# Fitting a Three-Helix Face to Dihydrofolate Reductase

The target is dihydrofolate reductase from an actinomycete, an enzyme that supplies the reduced folate cells need to make DNA. The sequence may be one domain of the protein. Every structure and every verdict here is computed, not measured at the bench.

Target sequence: MIRAIAAIDDRLGLATDTGIPWNVPADVAHFRAMTASSNVLMGYATYAEFDRPMPERINYVATRRVEALRTGFMAVDDVVSFLSTGLVGDIWIIGGAAVYASTLPFIQELSLTRVQGDFGCTKFFPPFETSFRLTAEAVPPAADGVPAVRFQTWQRDLGLSKSEEAEDRSSSS

The binder is a helical miniprotein of 83 residues.

Starting design: MKKPYKEAFEIIQKALEKYSEKFGIPFSGLAAFDDLDDEEEAFEALKAYALEFAKSLKEKDEKDYRKFVKLLNKALRYVKENQ

The site on the target has three characters. Its centre is a helix rich in small residues, A97 to S102, running on to L104 and P105. One side is polar and charged, with the backbone around Y44, the basic R64 and R65, and the acidic D77 and D78. The other side offers L12 and F124 on strands, then a loop with P127, T130 and S131.

The binder meets this surface with the loop before helix 2, helix 2 itself and helix 3. Each round below mutates the working design, the best one so far, and compares the result with it.

## Helix 2 and the far end of helix 3

The first round makes one mutation, L to K at position 30. Binder L30 sits on helix 2 and has no steady contact with the target. The prediction sees no real change, so the working design stays as it is. K30 finds no steady partner either, which probably explains why swapping an oily side chain for a charged one matters so little here.

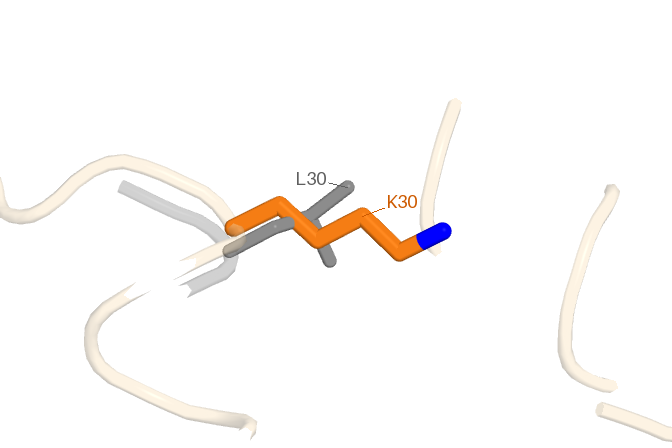
Close-up of L30K, with the old side chain gray, the new one orange and no target residue near enough to draw (target residues are blue wherever they appear). In every panel, a dashed line is a polar contact in that particular model; only those that persist from model to model count as bonds in the text.

Next comes K to H at position 55, near the end of helix 3. Binder K55 lies along target T130 and hydrogen-bonds to S131. This mutation is expected to reduce affinity, and it is dropped. The model gives no dependable placement for H55, so its contacts can't be read. A likely reason is that histidine is shorter than lysine and can't match its reach.

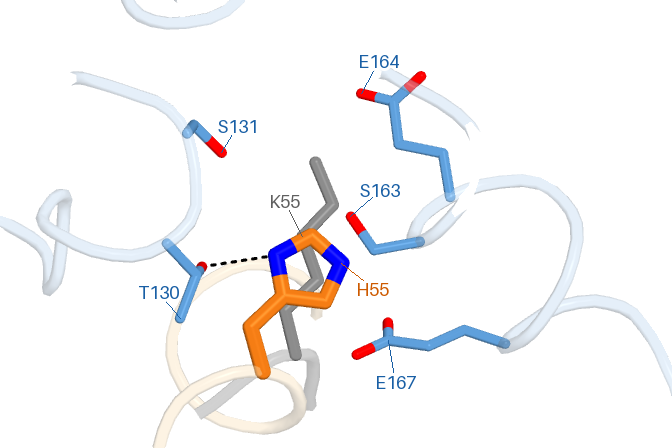
Close-up of K55H near target residues T130, S131, S163, E164 and E167.

The third round combines F to Y at position 27, Y to Q at position 49 and E to L at position 59. In the working design, F27 grazes target F124 from the loop, Y49 rests on A101, P126 and P127, and E59 lies against T130. The trio comes out ahead in the prediction and becomes the working design. Oddly, the direct contacts thin out: Q49 only brushes A101, and L59 only brushes T130. Elsewhere, binder D34 gains a salt bridge with target K123. That new charge pairing may contribute, but the three mutations can't be separated.

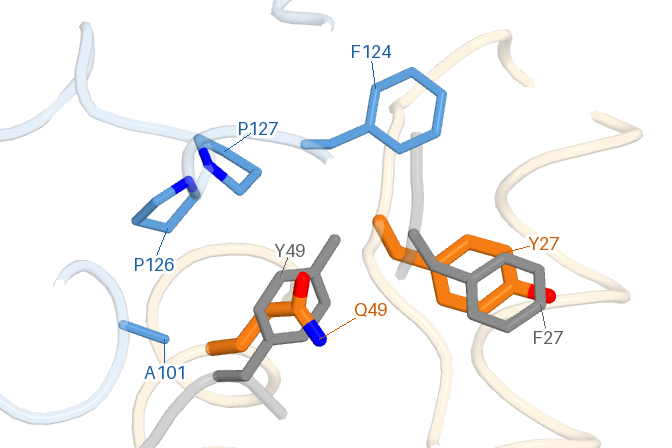
Close-up of Y49Q and F27Y near target residues A101, F124, P126 and P127.

## The acidic corner and the outer helix

Now E becomes Q at position 41 and N at position 44, both on helix 3. Binder E41 hydrogen-bonds to the backbone of target V79 but sits close to D78, which carries the same negative charge. E44 has no steady contact. The modelled interaction gets stronger, and both mutations are carried forward. Q41 bonds to the backbone of D77 and V79 and rests against D78. Relief from charge repulsion is the likely reason, though N44 arrives in the same step.

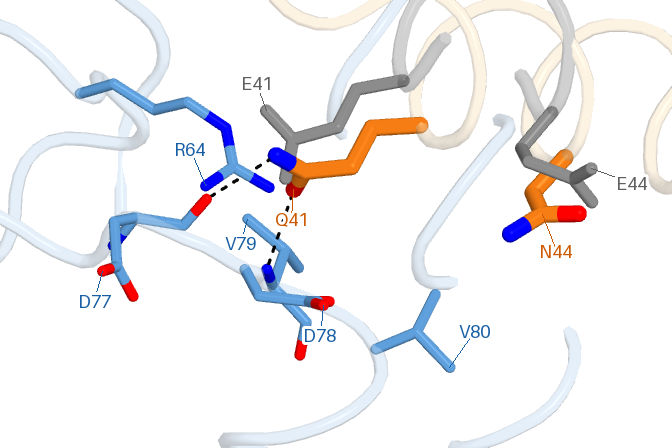
Close-up of E41Q and E44N near target residues R64, D77, D78, V79 and V80.

The following round changes E to K at position 17, on helix 1, where the side chain touches nothing on the target. Predicted affinity is essentially level, and the working design is kept. K17 is just as far from any partner, so even a reversal of charge has little to act on.

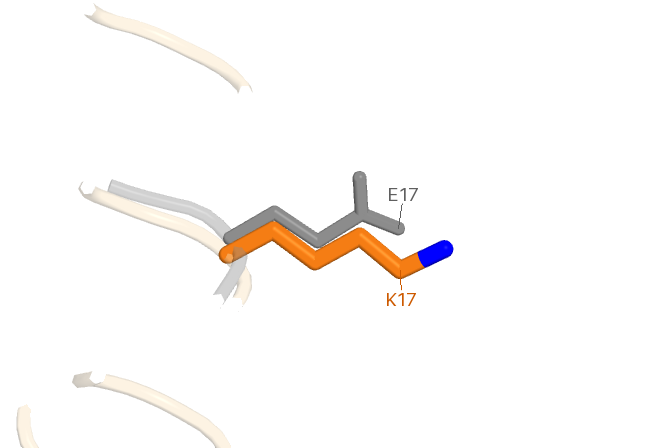
Close-up of E17K, with no target residue near enough to draw.

## The small-residue helix and the loop beside it

Two alanines change together: A to I at position 32 and A to Q at position 45. Binder A32 skims target A97 and A98, while A45 sits against S102. The pair is computed to be strongly unfavorable and is set aside. Neither new side chain has a trustworthy placement. Both are larger than alanine, so crowding against the target helix is a reasonable guess, but the round can't say which one does the harm.

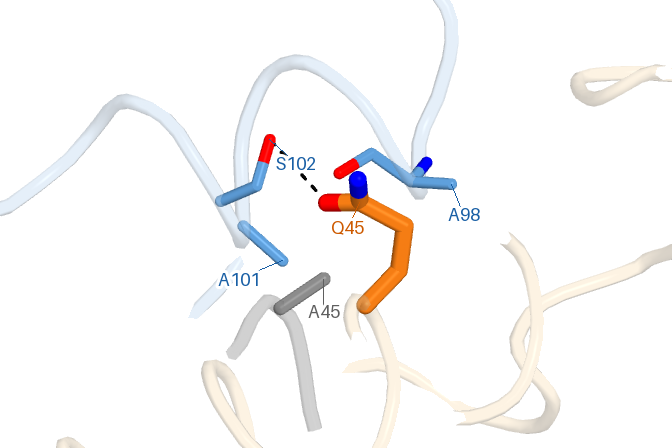
Close-up of A45Q near target residues A98, A101 and S102.

Another round takes Y to K at position 27, S to Y at position 28 and A to F at position 32. Y27 grazes target F124, S28 hydrogen-bonds to the backbone of F124, and A32 again skims A97 and A98. The set is expected to hurt badly, and it is rejected. The model offers no reliable pose for any of the three. Bulk at 28 and 32 may be hard to fit, but no single mutation can be blamed.

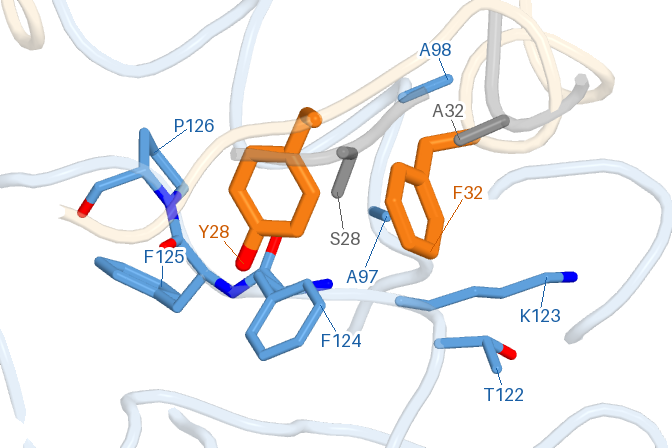
Close-up of S28Y and A32F, with the variant laid onto the earlier design's pose, near target residues A97, A98, T122, K123, F124, F125 and P126.

In the same loop, G becomes P at position 29. Binder G29 makes no steady contact. This single mutation is expected to enhance affinity, and it joins the working design. P29 now brushes target T122, and binder F53 settles against P127. Proline is more rigid than glycine, so a steadier loop may be part of the gain.

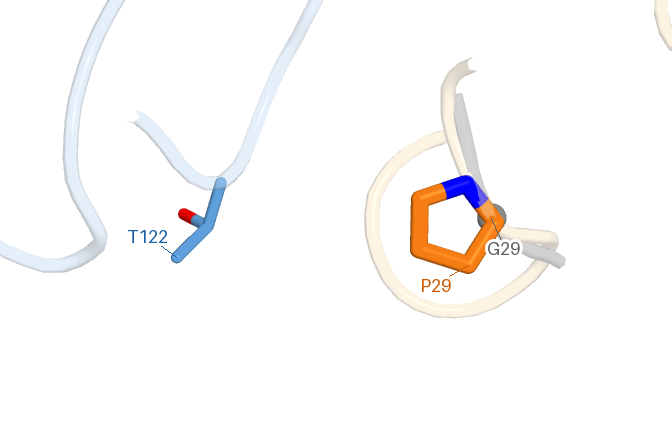
Close-up of G29P near target residue T122.

## Position 35 and the middle of helix 3

Binder D35, on helix 2, is one of the busiest residues. It lies against target G43 and G96, pairs backbone to backbone with Y44, and uses its side chain to hydrogen-bond to the backbone of G96 and A97. The mutation is D to E. On its own, it makes the modelled interaction much weaker, and D35 stays. E35 keeps only a contact with A45, and the D34 salt bridge with K123 disappears too. The extra length of glutamate probably disturbs a close-fitting arrangement.

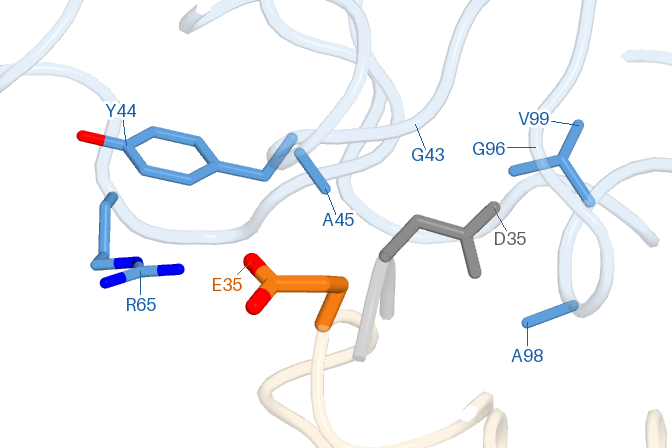
Close-up of D35E near target residues G43, Y44, A45, R65, G96, A98 and V99.

Position 45 returns with A to H, alongside K to M at position 47. Binder A45 rests on target A98 and S102, and K47 has no steady contact. The pair falls far behind in the prediction and is discarded. Neither new residue is placed with confidence. Histidine is again bulkier than alanine, which fits the crowding idea without proving it.

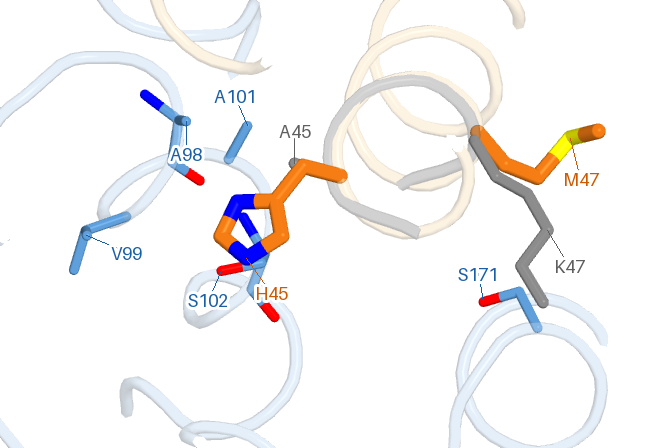
Close-up of A45H and K47M, with the variant laid onto the earlier design's pose, near target residues A98, V99, A101, S102 and S171.

D to E at position 35 is tried again, now with L to M at position 46 and A to V at position 48. D35 has the contacts just described, L46 touches nothing steadily, and A48 skims target A101 and S102. This combination is computed to be favorable, and all three mutations are kept. E35 now rests on G43 and A98 and hydrogen-bonds to the backbone of Y44, while V48 reaches A101, L104 and P105. The added oily contact from valine may offset what E35 costs alone, though M46 could also play a part.

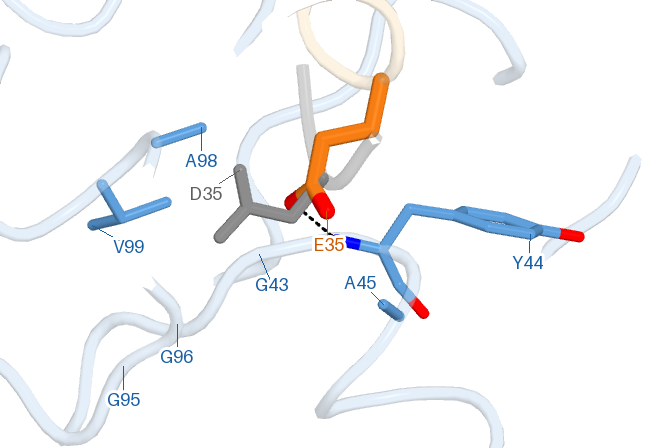
Close-up of D35E near target residues G43, Y44, A45, G95, G96, A98 and V99.

Three mutations follow: F to G at position 33, E to G at position 35 and F to W at position 53. Binder F33 lies on target A98 and A101, E35 has the contacts just gained, and F53 grazes P127. The trio comes out behind, and the working design holds. G33 scarcely meets A98, G35 keeps only a backbone pairing with Y44, and W53 leans more firmly on P127. The whole binder also shifts. Losing two side chains from helix 2 probably outweighs the larger ring at 53.

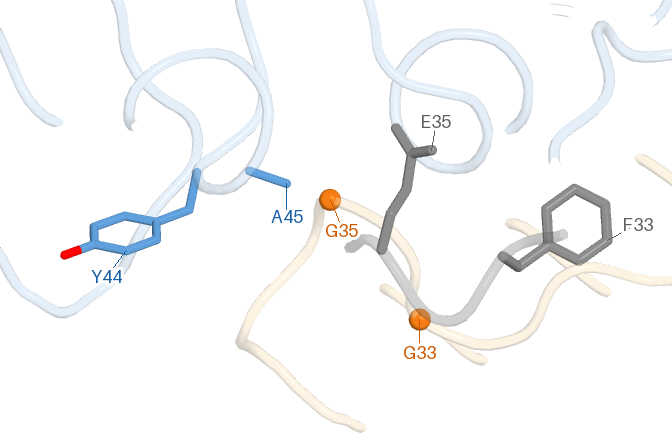
Close-up of F33G and E35G, with the old binder laid onto the new pose, near target residues Y44 and A45.

## The end of helix 3 and the binder's own core

At position 56 on helix 3, S becomes A. Binder S56 lightly touches target P127 and T130. The change is expected to help, and A56 is adopted. Its contacts are the same light touches, so they don't account for the gain. Alanine's less polar surface may simply suit a spot beside proline.

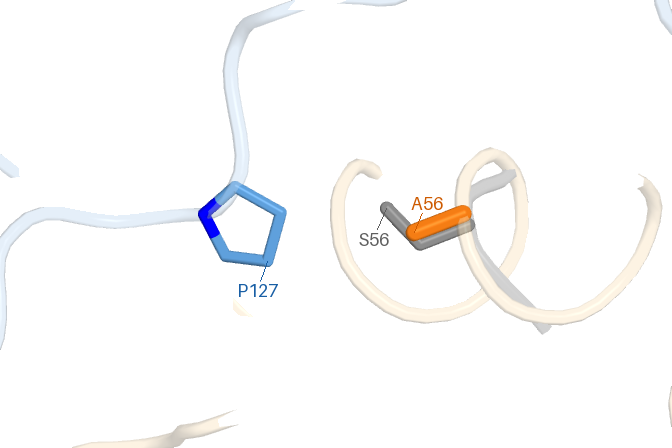
Close-up of S56A near target residue P127.

The next pair lies away from the target: P to F at position 4 on helix 1 and V to M at position 69 on helix 4. Neither old residue makes steady contact. Even so, predicted affinity improves, and both are carried forward. The new residues don't touch the target either, so the interface offers no explanation. Better packing within the binder is possible, but it remains a guess.

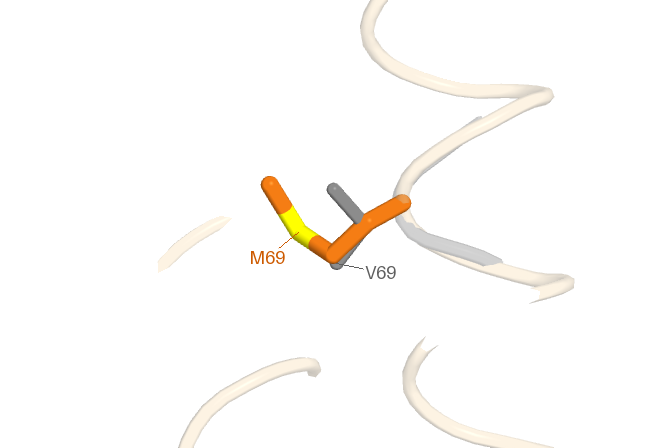
Close-up of V69M, with no target residue near enough to draw.

Helix 3 then takes N to A at position 44, F to L at position 53 and K to M at position 55. Binder N44 skims target V80 and S102, F53 grazes P127, and K55 lies along T130 while hydrogen-bonding to S131. The modelled interaction gets much weaker, and the trio is refused. A44 loses its light contacts, L53 still grazes P127, and M55 keeps T130 but not the bond to S131. Methionine's side chain can't replace that polar link, a plausible part of the loss.

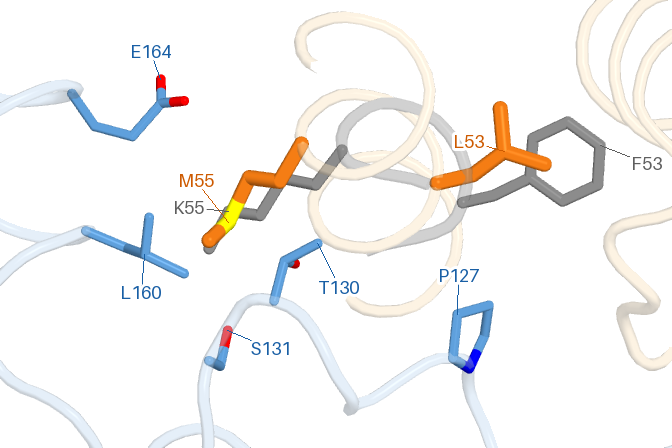
Close-up of F53L and K55M near target residues P127, T130, S131, L160 and E164.

## Both flanks of the site

E goes back to D at position 35, together with A to R at position 56. E35 rests on target G43 and A98 and bonds to the backbone of Y44, while A56 makes light contact with P127 and T130. The outcome is a near tie, so the working design is unchanged. D35 recovers a wide set of hydrogen bonds, including the backbone of A45, T46 and G96, but V48 loses its contact with L104. Gains and losses may roughly cancel.

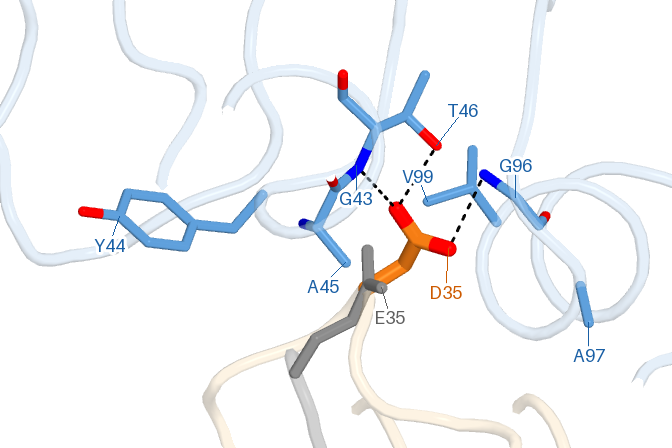
Close-up of E35D near target residues G43, Y44, A45, T46, G96, A97 and V99.

Another round joins P to V at position 26, D to Y at position 38 and L to K at position 59. Binder P26 covers target R11, L12 and F124, D38 lies against R64, and L59 rests on T130. The set is predicted to be far weaker, and it is not kept. Yet V26, Y38 and K59 all hold their old neighbours, and Y38 adds a hydrogen bond to the backbone of D77. Y38 does give up a negative charge beside basic R64, but the contacts don't explain so large a drop.

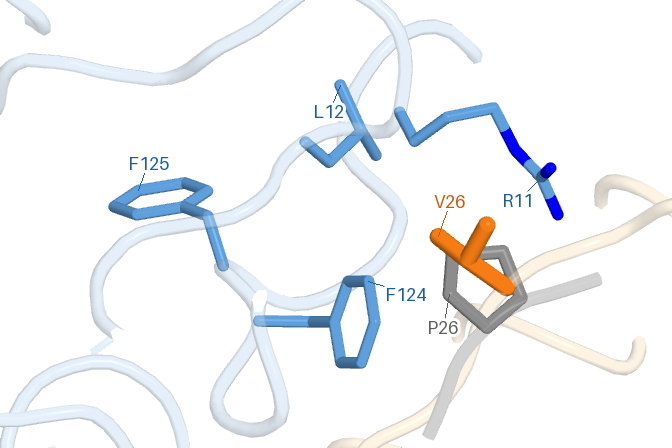
Close-up of P26V near target residues R11, L12, F124 and F125.

The best design overall is therefore the one that took on P4F and V69M, predicted to bind far better than the start.

Final design: MKKFYKEAFEIIQKALEKYSEKFGIPYSPLAAFDELDDEEQAFNAMKVQALEFAKALKLKDEKDYRKFMKLLNKALRYVKENQ

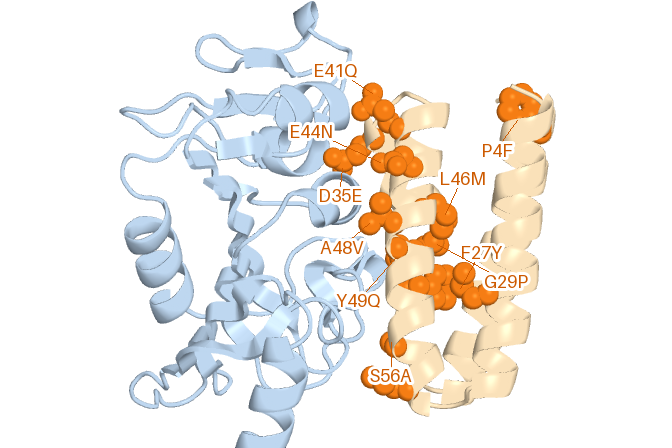
The whole final complex, with the target pale blue, the binder pale orange and the side chains that differ from the start shown as orange spheres.

## What this target wants from a binder

The predictions favor small or modest side chains facing the target's A97 to S102 helix. Alanine at binder positions 32 and 45 is the safest choice, since every larger replacement appears in a losing set, though never alone. Valine at 48 suits the nearby A101, L104 and P105, and F33 adds oily cover, but both were tested only in combination.

Position 35 wants an acid that can bond to the backbone near Y44. Which acid works depends on its surroundings: glutamate fails alone, succeeds beside M46 and V48, and then roughly ties with aspartate when R56 is also present. At 41, a neutral, polar glutamine looks better than a negative charge beside D78. Near R64, an acid at 38 is sensible, if unproven.

At the far end, K55 deserves protection for its contacts with T130 and S131: histidine alone is unfavorable, and methionine falls within a losing set. In the loop, proline at 29 is favored, and P26 and S28 are best left alone, as their replacements appear only in losing groups. Positions 17 and 30 tolerate a change of charge, while 4 and 69 show that residues off the interface can still matter.